# A nanobody against a Chloroflexota glutaredoxin family protein

The starting nanobody lies across a helix and nearby loops of its target, a glutaredoxin family protein from Chloroflexota. All structures and binding effects here are computed predictions, not laboratory measurements.

Target sequence: MPEVILYRQAACAACGPVERFLRERGVPFVSKDIGADPQALEEFVRLGYLSTPVTVIDGTPVPGFQPKRLAQLLQRAAEREGG

Starting nanobody: QVQLQESGGGLVQAGGSLRLSCAASGSGFRILAWGWYRQAPGKEREFVAGIFKSGRTTYADSVKGRFTISRDNAKNTVYLQMNSLKPEDTAVYYCAVFVKILSPSGGSGPMYDFYWGQGTQVTVSS

Co-folded model of the target and the binder:
């Protein structure tokens, strides 16, 4: 299973779509709220993105809601496990 | 509604020092973290240093021991002291701030947001 981390915040328009995309595909993920969790904020600042969401799949960050990019990275992770 | 103004960039010989400053102005926000980032020609922007509300600091490996981030909360200003500069430190340096918005307009905007400055050029000659 790939390691999937979702950096999010409250009142984040694109965060829901990312969460739904992952849930519909049965992908487990860790949700980290950068406004509520100081450690999550420290991690996020090091990533260098301007807004939430940012989804990190096996260390590869995907800013915003990019369903084609997310699907590609999840497919690559599934192929590694199946191989 | 946050405006950032960077200063302190310039040309310096390898081994030299520069101090960058960045002041935040505006109202209706509370600062949770500051960051310095840099972008060299043809490269993606990269993290340099951060300082958080707690006072904790973090640095990219490439600058540890040479750069120091600090802040003056009374002046809403962050600093980056850059020592032992190398040609590979040449870049446009951006300050950024992560804030909590105290009275979000429109009701649908984010409660937290990032703001960036226009950047300041640092050039280190060999």
């Amino acid at each position: 299973m790939p390691e999937v981390i979702l950096y999010r915040q409250a009142a984040c328009a694109a965060c829901g779509p990312v969460e739904r995309f992952l849930r519909e595909r049965g992908v487990p993920f860790v949700s980290k709220d950068i406004g509520a969790d100081p450690q999550a904020l420290e991690e996020f600042v090091r990533l260098g993105y301007l807004s939430t969401p940012v989804t990190v799949i096996d260390g590869t960050p995907v800013p915003g809601f990019q369903p084609k990019r997310l699907a590609q990275l999840l497919q690559r992770a599934a192929e590694r496990e199946g191989g | 509604q946050v405006q950032l103004q960077e200063s302190g960039g310039g040309l310096v010989q390898a081994g030299g020092s520069l101090r960058l400053s960045c002041a935040a102005s505006g109202s209706g926000f509370r600062i949770l973290a500051w960051g310095w980032y840099r972008q060299a020609p043809g490269k993606e922007r990269e993290f340099v240093a951060g300082i958080f509300k707690s006072g904790r600091t973090t640095y990219a490996d490439s600058v540890k021991g040479r750069f120091t981030i600090s802040r003056d909360n009374a002046k809403n200003t962050v600093y980056l002291q850059m020592n032992s500069l190398k040609p590979e430190d040449t870049a446009v340096y951006y300050c950024a701030v992560f804030v909590k918005i105290l009275s979000p307009s429109g009701g649908s905007g984010p409660m937290y947001d990032f703001y960036w400055g226009q950047g300041t050029q640092v050039t280190v000659s060999s």

Numbering runs sequentially along each chain, without an antibody scheme. In the binder's CDR2, Phe52, Arg56, Thr58 and Tyr59 face the target helix bearing Glu42, Val45 and Arg46. In CDR3, Phe98 meets the target's Ile34 and Leu41, Tyr112 its Gln9 and Gly35, and Phe114 its Phe44 and Leu50. Framework residues Tyr37, Phe47 and Trp116 cover the target from Val45 to Leu50. Every substitution is in the binder and is made on the best design so far.

## The target helix and neighboring loops

Can A33G with S108D out-bind the starting design? Ala33 grazes the target's Leu41 and Val45, while Ser108 has no lasting contact. No, the prediction is a tie, and the start stays. Neither new residue engages the target, and little seems to have been lost.

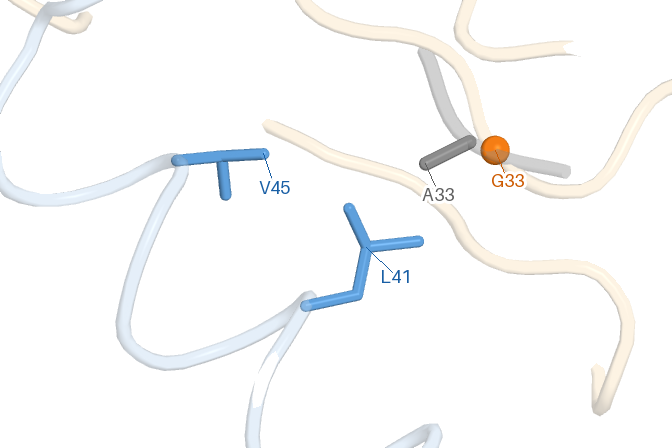
A33G near the target's Leu41 and Val45, with the old side chain gray, the new one orange and target residues blue. Throughout, dashed lines are the polar contacts of just the one model drawn; the text follows the consensus of the predictions, so the two can differ.

Is R56F with Y112K a better binder? Arg56 forms a salt bridge with the target's Glu42, and Tyr112 lies against Gln9 and Gly35, its backbone hydrogen-bonding to Gln9. No, it is predicted to bind worse. Phe56 touches Glu42 but cannot pair with its charge, and Lys112 loses hold of the target. Either loss could matter.

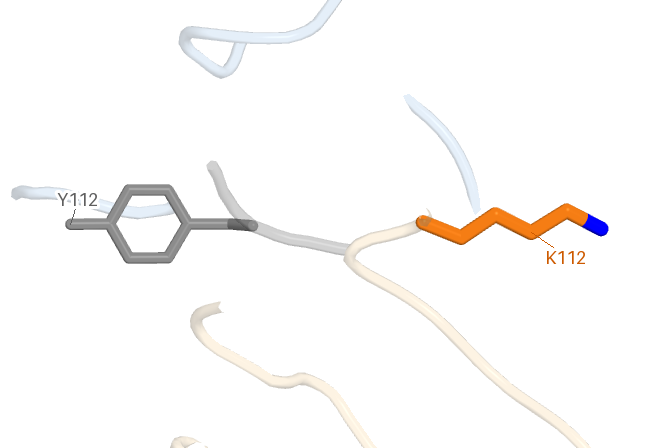
Y112K, with the old binder laid onto the new pose and no target residue close enough to draw.

What do A33F and T58I do to affinity? Ala33 only brushes the target, and Thr58 hydrogen-bonds to its Arg46. They raise predicted affinity, and both are kept. Phe33 rests on the target's Val45, and Ile58 against Glu42 and Arg46. Added nonpolar contact probably outweighs the hydrogen bonds lost from Thr58 and the binder's Tyr37.

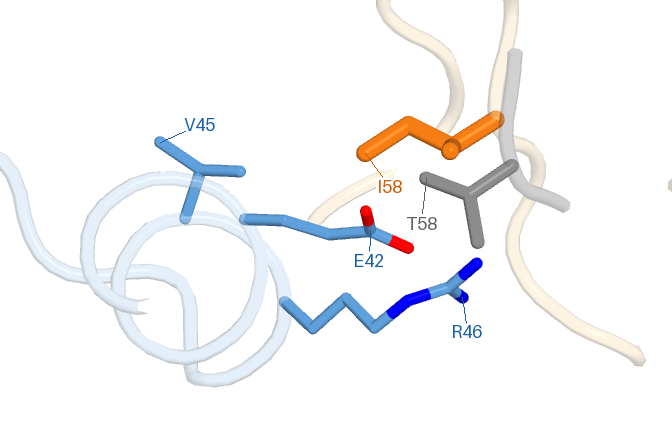
T58I beside the target's Glu42, Val45 and Arg46.

## Aromatic side chains in CDR2 and CDR3

Can I58F with F98R beat the best design so far? Ile58 lies on the target's Glu42 and Arg46, and Phe98 on Ile34, Gly35 and Leu41. No, predicted binding is far worse, with no reliable placement of the binder. A charge on that nonpolar patch may be costly, as may extra bulk at 58.

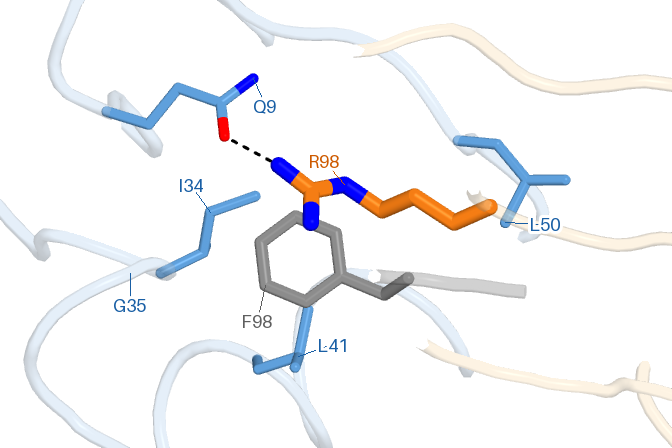
F98R with the target's Gln9, Ile34, Gly35, Leu41 and Leu50.

Does Y59I with Y112W make a better binder? Tyr59's backbone hydrogen-bonds to the target's Arg46, while Tyr112 now bonds to both Gln9 and the Gly35 backbone. No, modelled binding is weaker. Ile59 only skims Arg46, and Trp112 keeps the Gln9 bond but not the one to Gly35. The missing bonds may explain the decline.

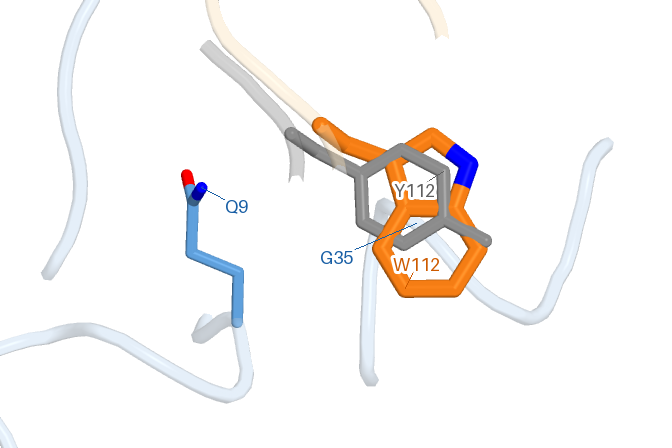
Y112W beside the target's Gln9 and Gly35.

How do F98Y, S108E, P110G and F114L affect affinity? Phe98 covers the target's Ile34, Gly35 and Leu41, Ser108 and Pro110 graze Ala11, and Phe114 touches Phe44, Val45 and Leu50. Predicted affinity drops sharply. Tyr98 adds a hydrogen bond to the target's Gln9, but Leu114 retains only Phe44, and Glu108 and Gly110 make no lasting contact. Thinner coverage of Leu50 or a looser loop could be responsible.

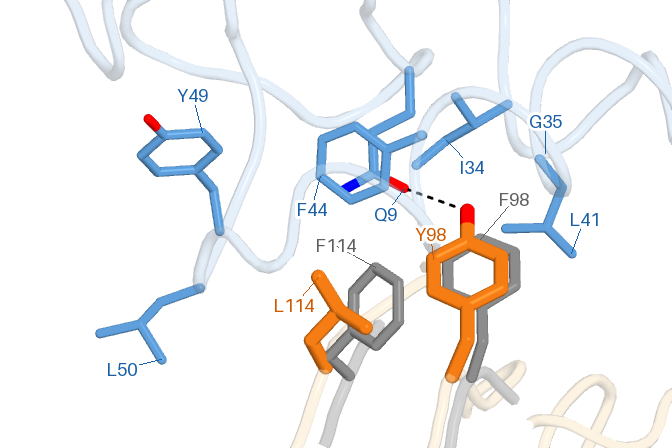
F98Y and F114L among the target's Gln9, Ile34, Gly35, Leu41, Phe44, Tyr49 and Leu50.

Can F52Y with Y59F out-bind the best design so far? Phe52 sits against the target's Leu41 and Glu42, and Tyr59 bonds to Arg46. No, they tie in the prediction, and neither substitution is kept. Tyr52 makes only light contact, while Phe59 preserves the backbone bond, which needs no side-chain hydroxyl.

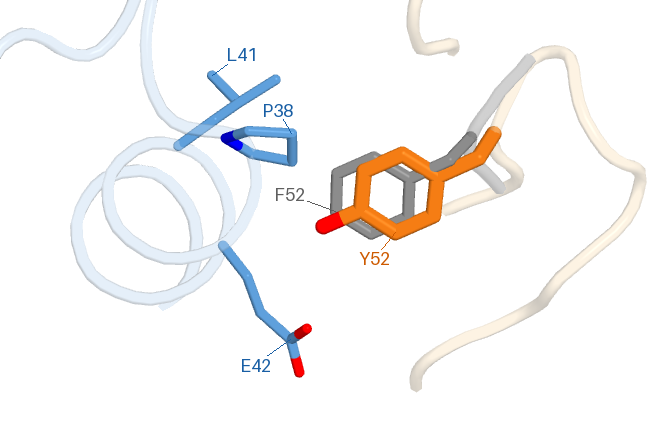
F52Y near the target's Pro38, Leu41 and Glu42.

Is P110V with F114W an improvement? Pro110 brushes the target's Ala11, and Phe114 spans Phe44, Val45 and Leu50. No, it is predicted to bind far worse. Val110 grazes the target's Ala10, Trp114 holds only Phe44, and the binder's Tyr37, Phe47 and Ile58 each lose contact area. The larger ring may push the interface out of register.

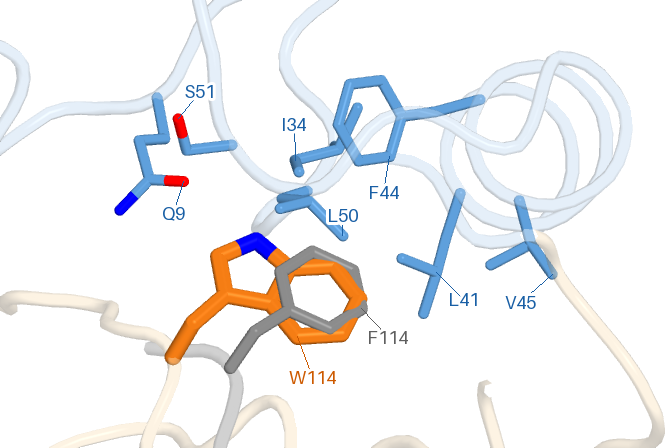
F114W with the target's Gln9, Ile34, Leu41, Phe44, Val45, Leu50 and Ser51.

## Around the target's Gln9 and Glu42

What do F52L and F98Y do to affinity? Phe52 touches the target's Leu41 and Glu42, and Phe98 its Ile34, Gly35 and Leu41. Predicted affinity rises, and both are carried forward. Leu52 stays on Leu41, while Tyr98 keeps the ring contacts and hydrogen-bonds to Gln9 and the Gly35 backbone. Tyrosine plausibly suits a nonpolar patch with a polar rim, suggesting that its earlier companions caused that variant's decline, though Leu52 may share the credit here.

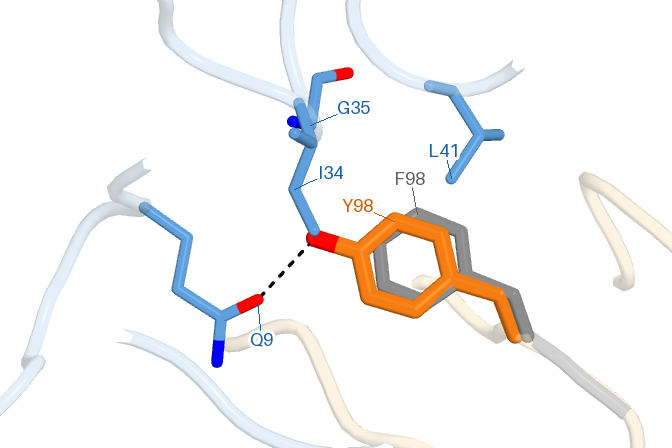
F98Y against the target's Gln9, Ile34, Gly35 and Leu41.

Can R56Q with Y98F do better? Arg56 pairs with the target's Glu42, and Tyr98 bonds to Gln9 and Gly35. No, computed binding falls far short. Gln56 trades the salt bridge for a neutral hydrogen bond, and Phe98 keeps its nonpolar contacts but loses its bonds. Both losses probably count.

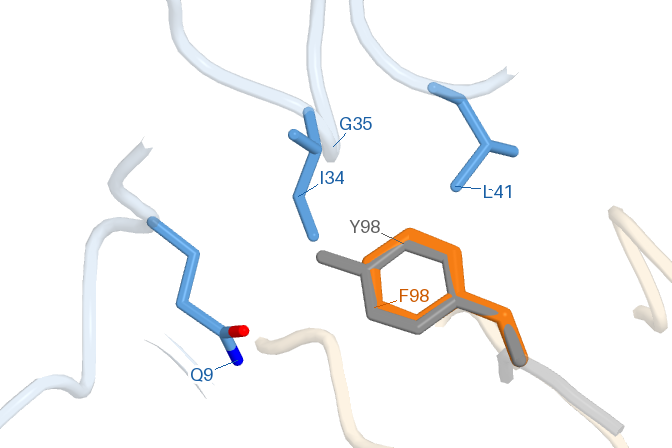
Y98F against the target's Gln9, Ile34, Gly35 and Leu41.

Do F33I, R56K, Y59W and Y112N make a better binder? The old residues meet the target's Val45, Glu42, Arg46, and Gln9 with Gly35, respectively. No, predicted binding is much weaker. Ile33 touches the target's Leu41 and Val45, Lys56 keeps the salt bridge, and Trp59 keeps the backbone bond. Asn112 bonds to Gly35 but gives up Gln9, and the binder's Leu52 and Tyr98 loosen. These modest shifts do not clearly explain so large a drop.

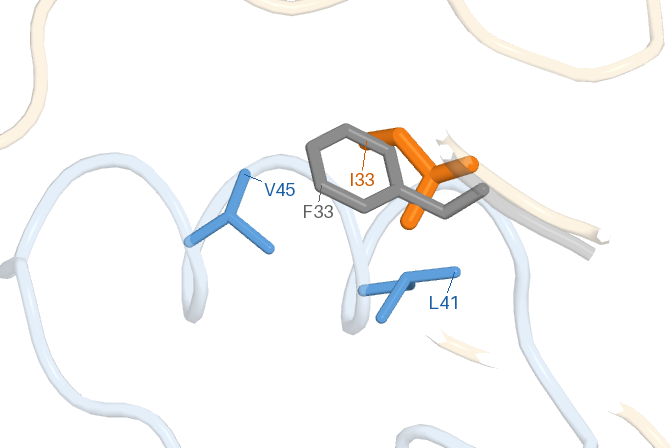
F33I beside the target's Leu41 and Val45.

What happens to affinity with L32F and I58E? Leu32 skims the target's Gly35 and Leu41, while Ile58 lies across Glu42 and Arg46. Modelled affinity falls steeply. Phe32 remains peripheral. Glu58 gains a salt bridge to the target's Arg46 but sits near the like charge of Glu42, and the binder's Phe47 and Tyr59 lose their grip. A charge here probably cannot suit both neighbors.

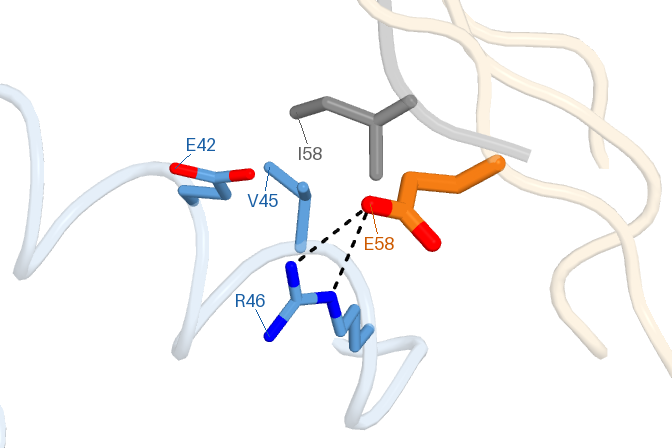
I58E beside the target's Glu42, Val45 and Arg46.

Can L52Y, R56H, Y59Q and A96T out-bind the best design so far? The old residues contact the target's Leu41, Glu42, Arg46 and Leu50, respectively. No, the variant is predicted to fall short. Tyr52 bonds to the backbone of the target's Pro38 and Glu42, and Gln59 and Thr96 preserve their contacts, but His56 hardly reaches Glu42. The new bonds may not repay the lost salt bridge.

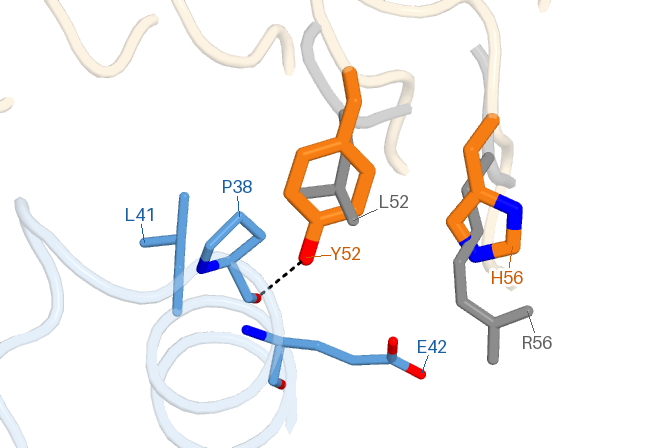
L52Y and R56H near the target's Pro38, Leu41 and Glu42.

## CDR3 and the surface from Ile34 to Ser51

Is Y98K with F114W a better binder? Tyr98 occupies the patch by the target's Gln9, and Phe114 touches Ile34, Phe44, Val45 and Leu50. No, it is predicted to be far worse, and no trustworthy binding arrangement emerges. Charge at 98 and bulk at 114 are both plausible causes.

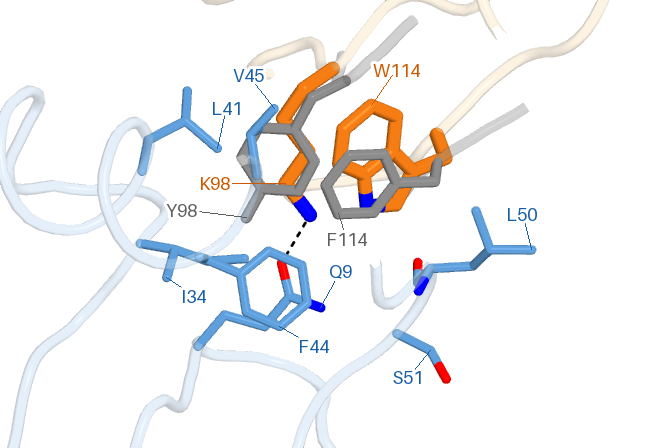
F114W and Y98K with the target's Gln9, Ile34, Leu41, Phe44, Val45, Leu50 and Ser51.

What do T57L, G106P, G109P and F114N do to affinity? Only Phe114 has steady contacts, with the target's Ile34, Phe44, Val45 and Leu50. Predicted affinity rises, and all four are kept. Asn114 rests on the target's Leu50 and hydrogen-bonds to its backbone and to Ser51, which leucine and tryptophan did not do. The binder's Phe33 also reaches Leu50. Leu57 and the prolines stay off the target, but the prolines may stiffen CDR3, so Asn114 cannot take sole credit.

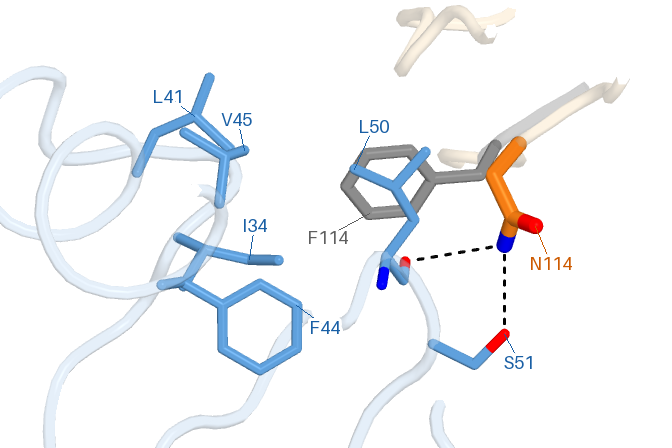
F114N with the target's Ile34, Leu41, Phe44, Val45, Leu50 and Ser51.

Can L52G, R56N, Y59W and Y98W do better? Leu52, Arg56 and Tyr59 hold the target helix at Leu41, Glu42 and Arg46, and Tyr98 bonds to Gln9. No, predicted binding is far weaker, and the binder's position is uncertain. Removing a nonpolar side chain, a charge and the Tyr98 hydroxyl together likely costs too much.

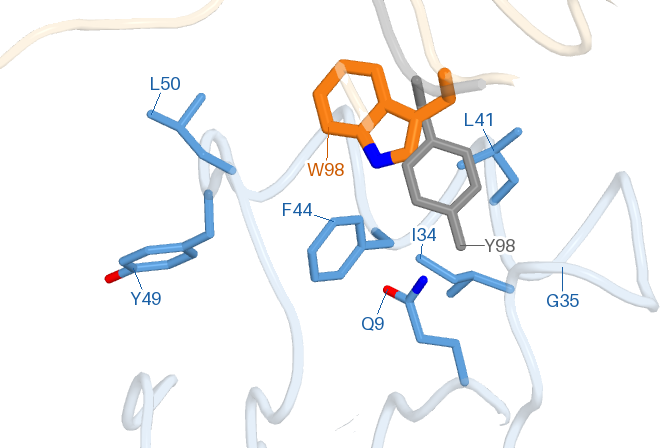
Y98W with the target's Gln9, Ile34, Gly35, Leu41, Phe44, Tyr49 and Leu50.

Does A96Y with Y98L improve binding? Ala96 grazes the target's Leu50, and Tyr98 covers Gln9, Ile34, Gly35 and Leu41. No, computed binding is much worse, without a dependable model of the complex. Tyr96 may crowd the interface, and Leu98 offers neither ring nor hydroxyl.

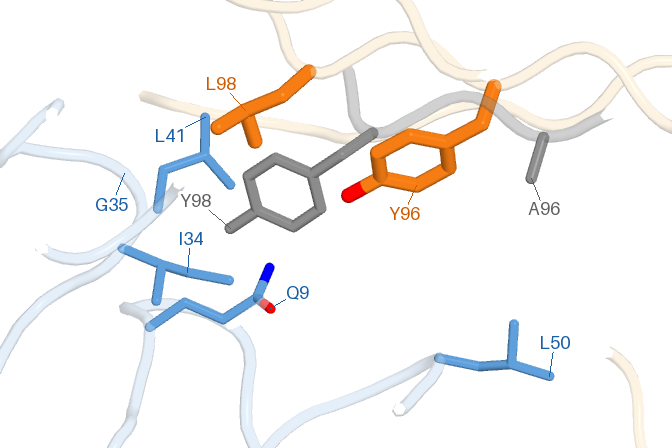
Y98L and A96Y with the target's Gln9, Ile34, Gly35, Leu41 and Leu50.

## The whole interface

The best design overall carries A33F, F52L, T57L, T58I, F98Y, G106P, G109P and F114N. It is predicted to bind far better than the start, with a confidently modelled interface.

Final nanobody: QVQLQESGGGLVQAGGSLRLSCAASGSGFRILFWGWYRQAPGKEREFVAGILKSGRLIYADSVKGRFTISRDNAKNTVYLQMNSLKPEDTAVYYCAVYVKILSPSPGSPPMYDNYWGQGTQVTVSS

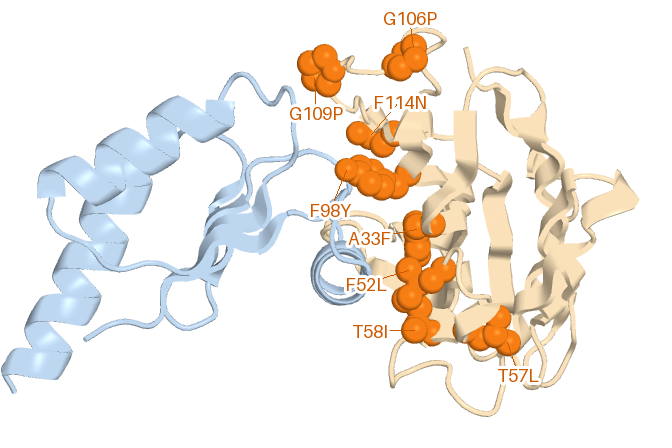
The final complex, with the target pale blue, the binder pale orange and side chains that differ from the start as orange spheres.

Along the target helix, the predictions favor nonpolar side chains at binder positions 33, 52 and 58, with Arg56 pairing with the target's Glu42 and the backbone of 59 bonding to Arg46. They favor Tyr98 and Tyr112 around the target's Gln9 and Gly35. At its Leu50 and Ser51, they favor the small, polar Asn114, alongside framework Tyr37 and Trp116 and a proline-rich CDR3.

Although substitutions were never tested singly, the predictions argue against losing the positive charge at 56, placing a charge at 58 or 98, replacing Tyr112, or adding bulk at 96 or 114.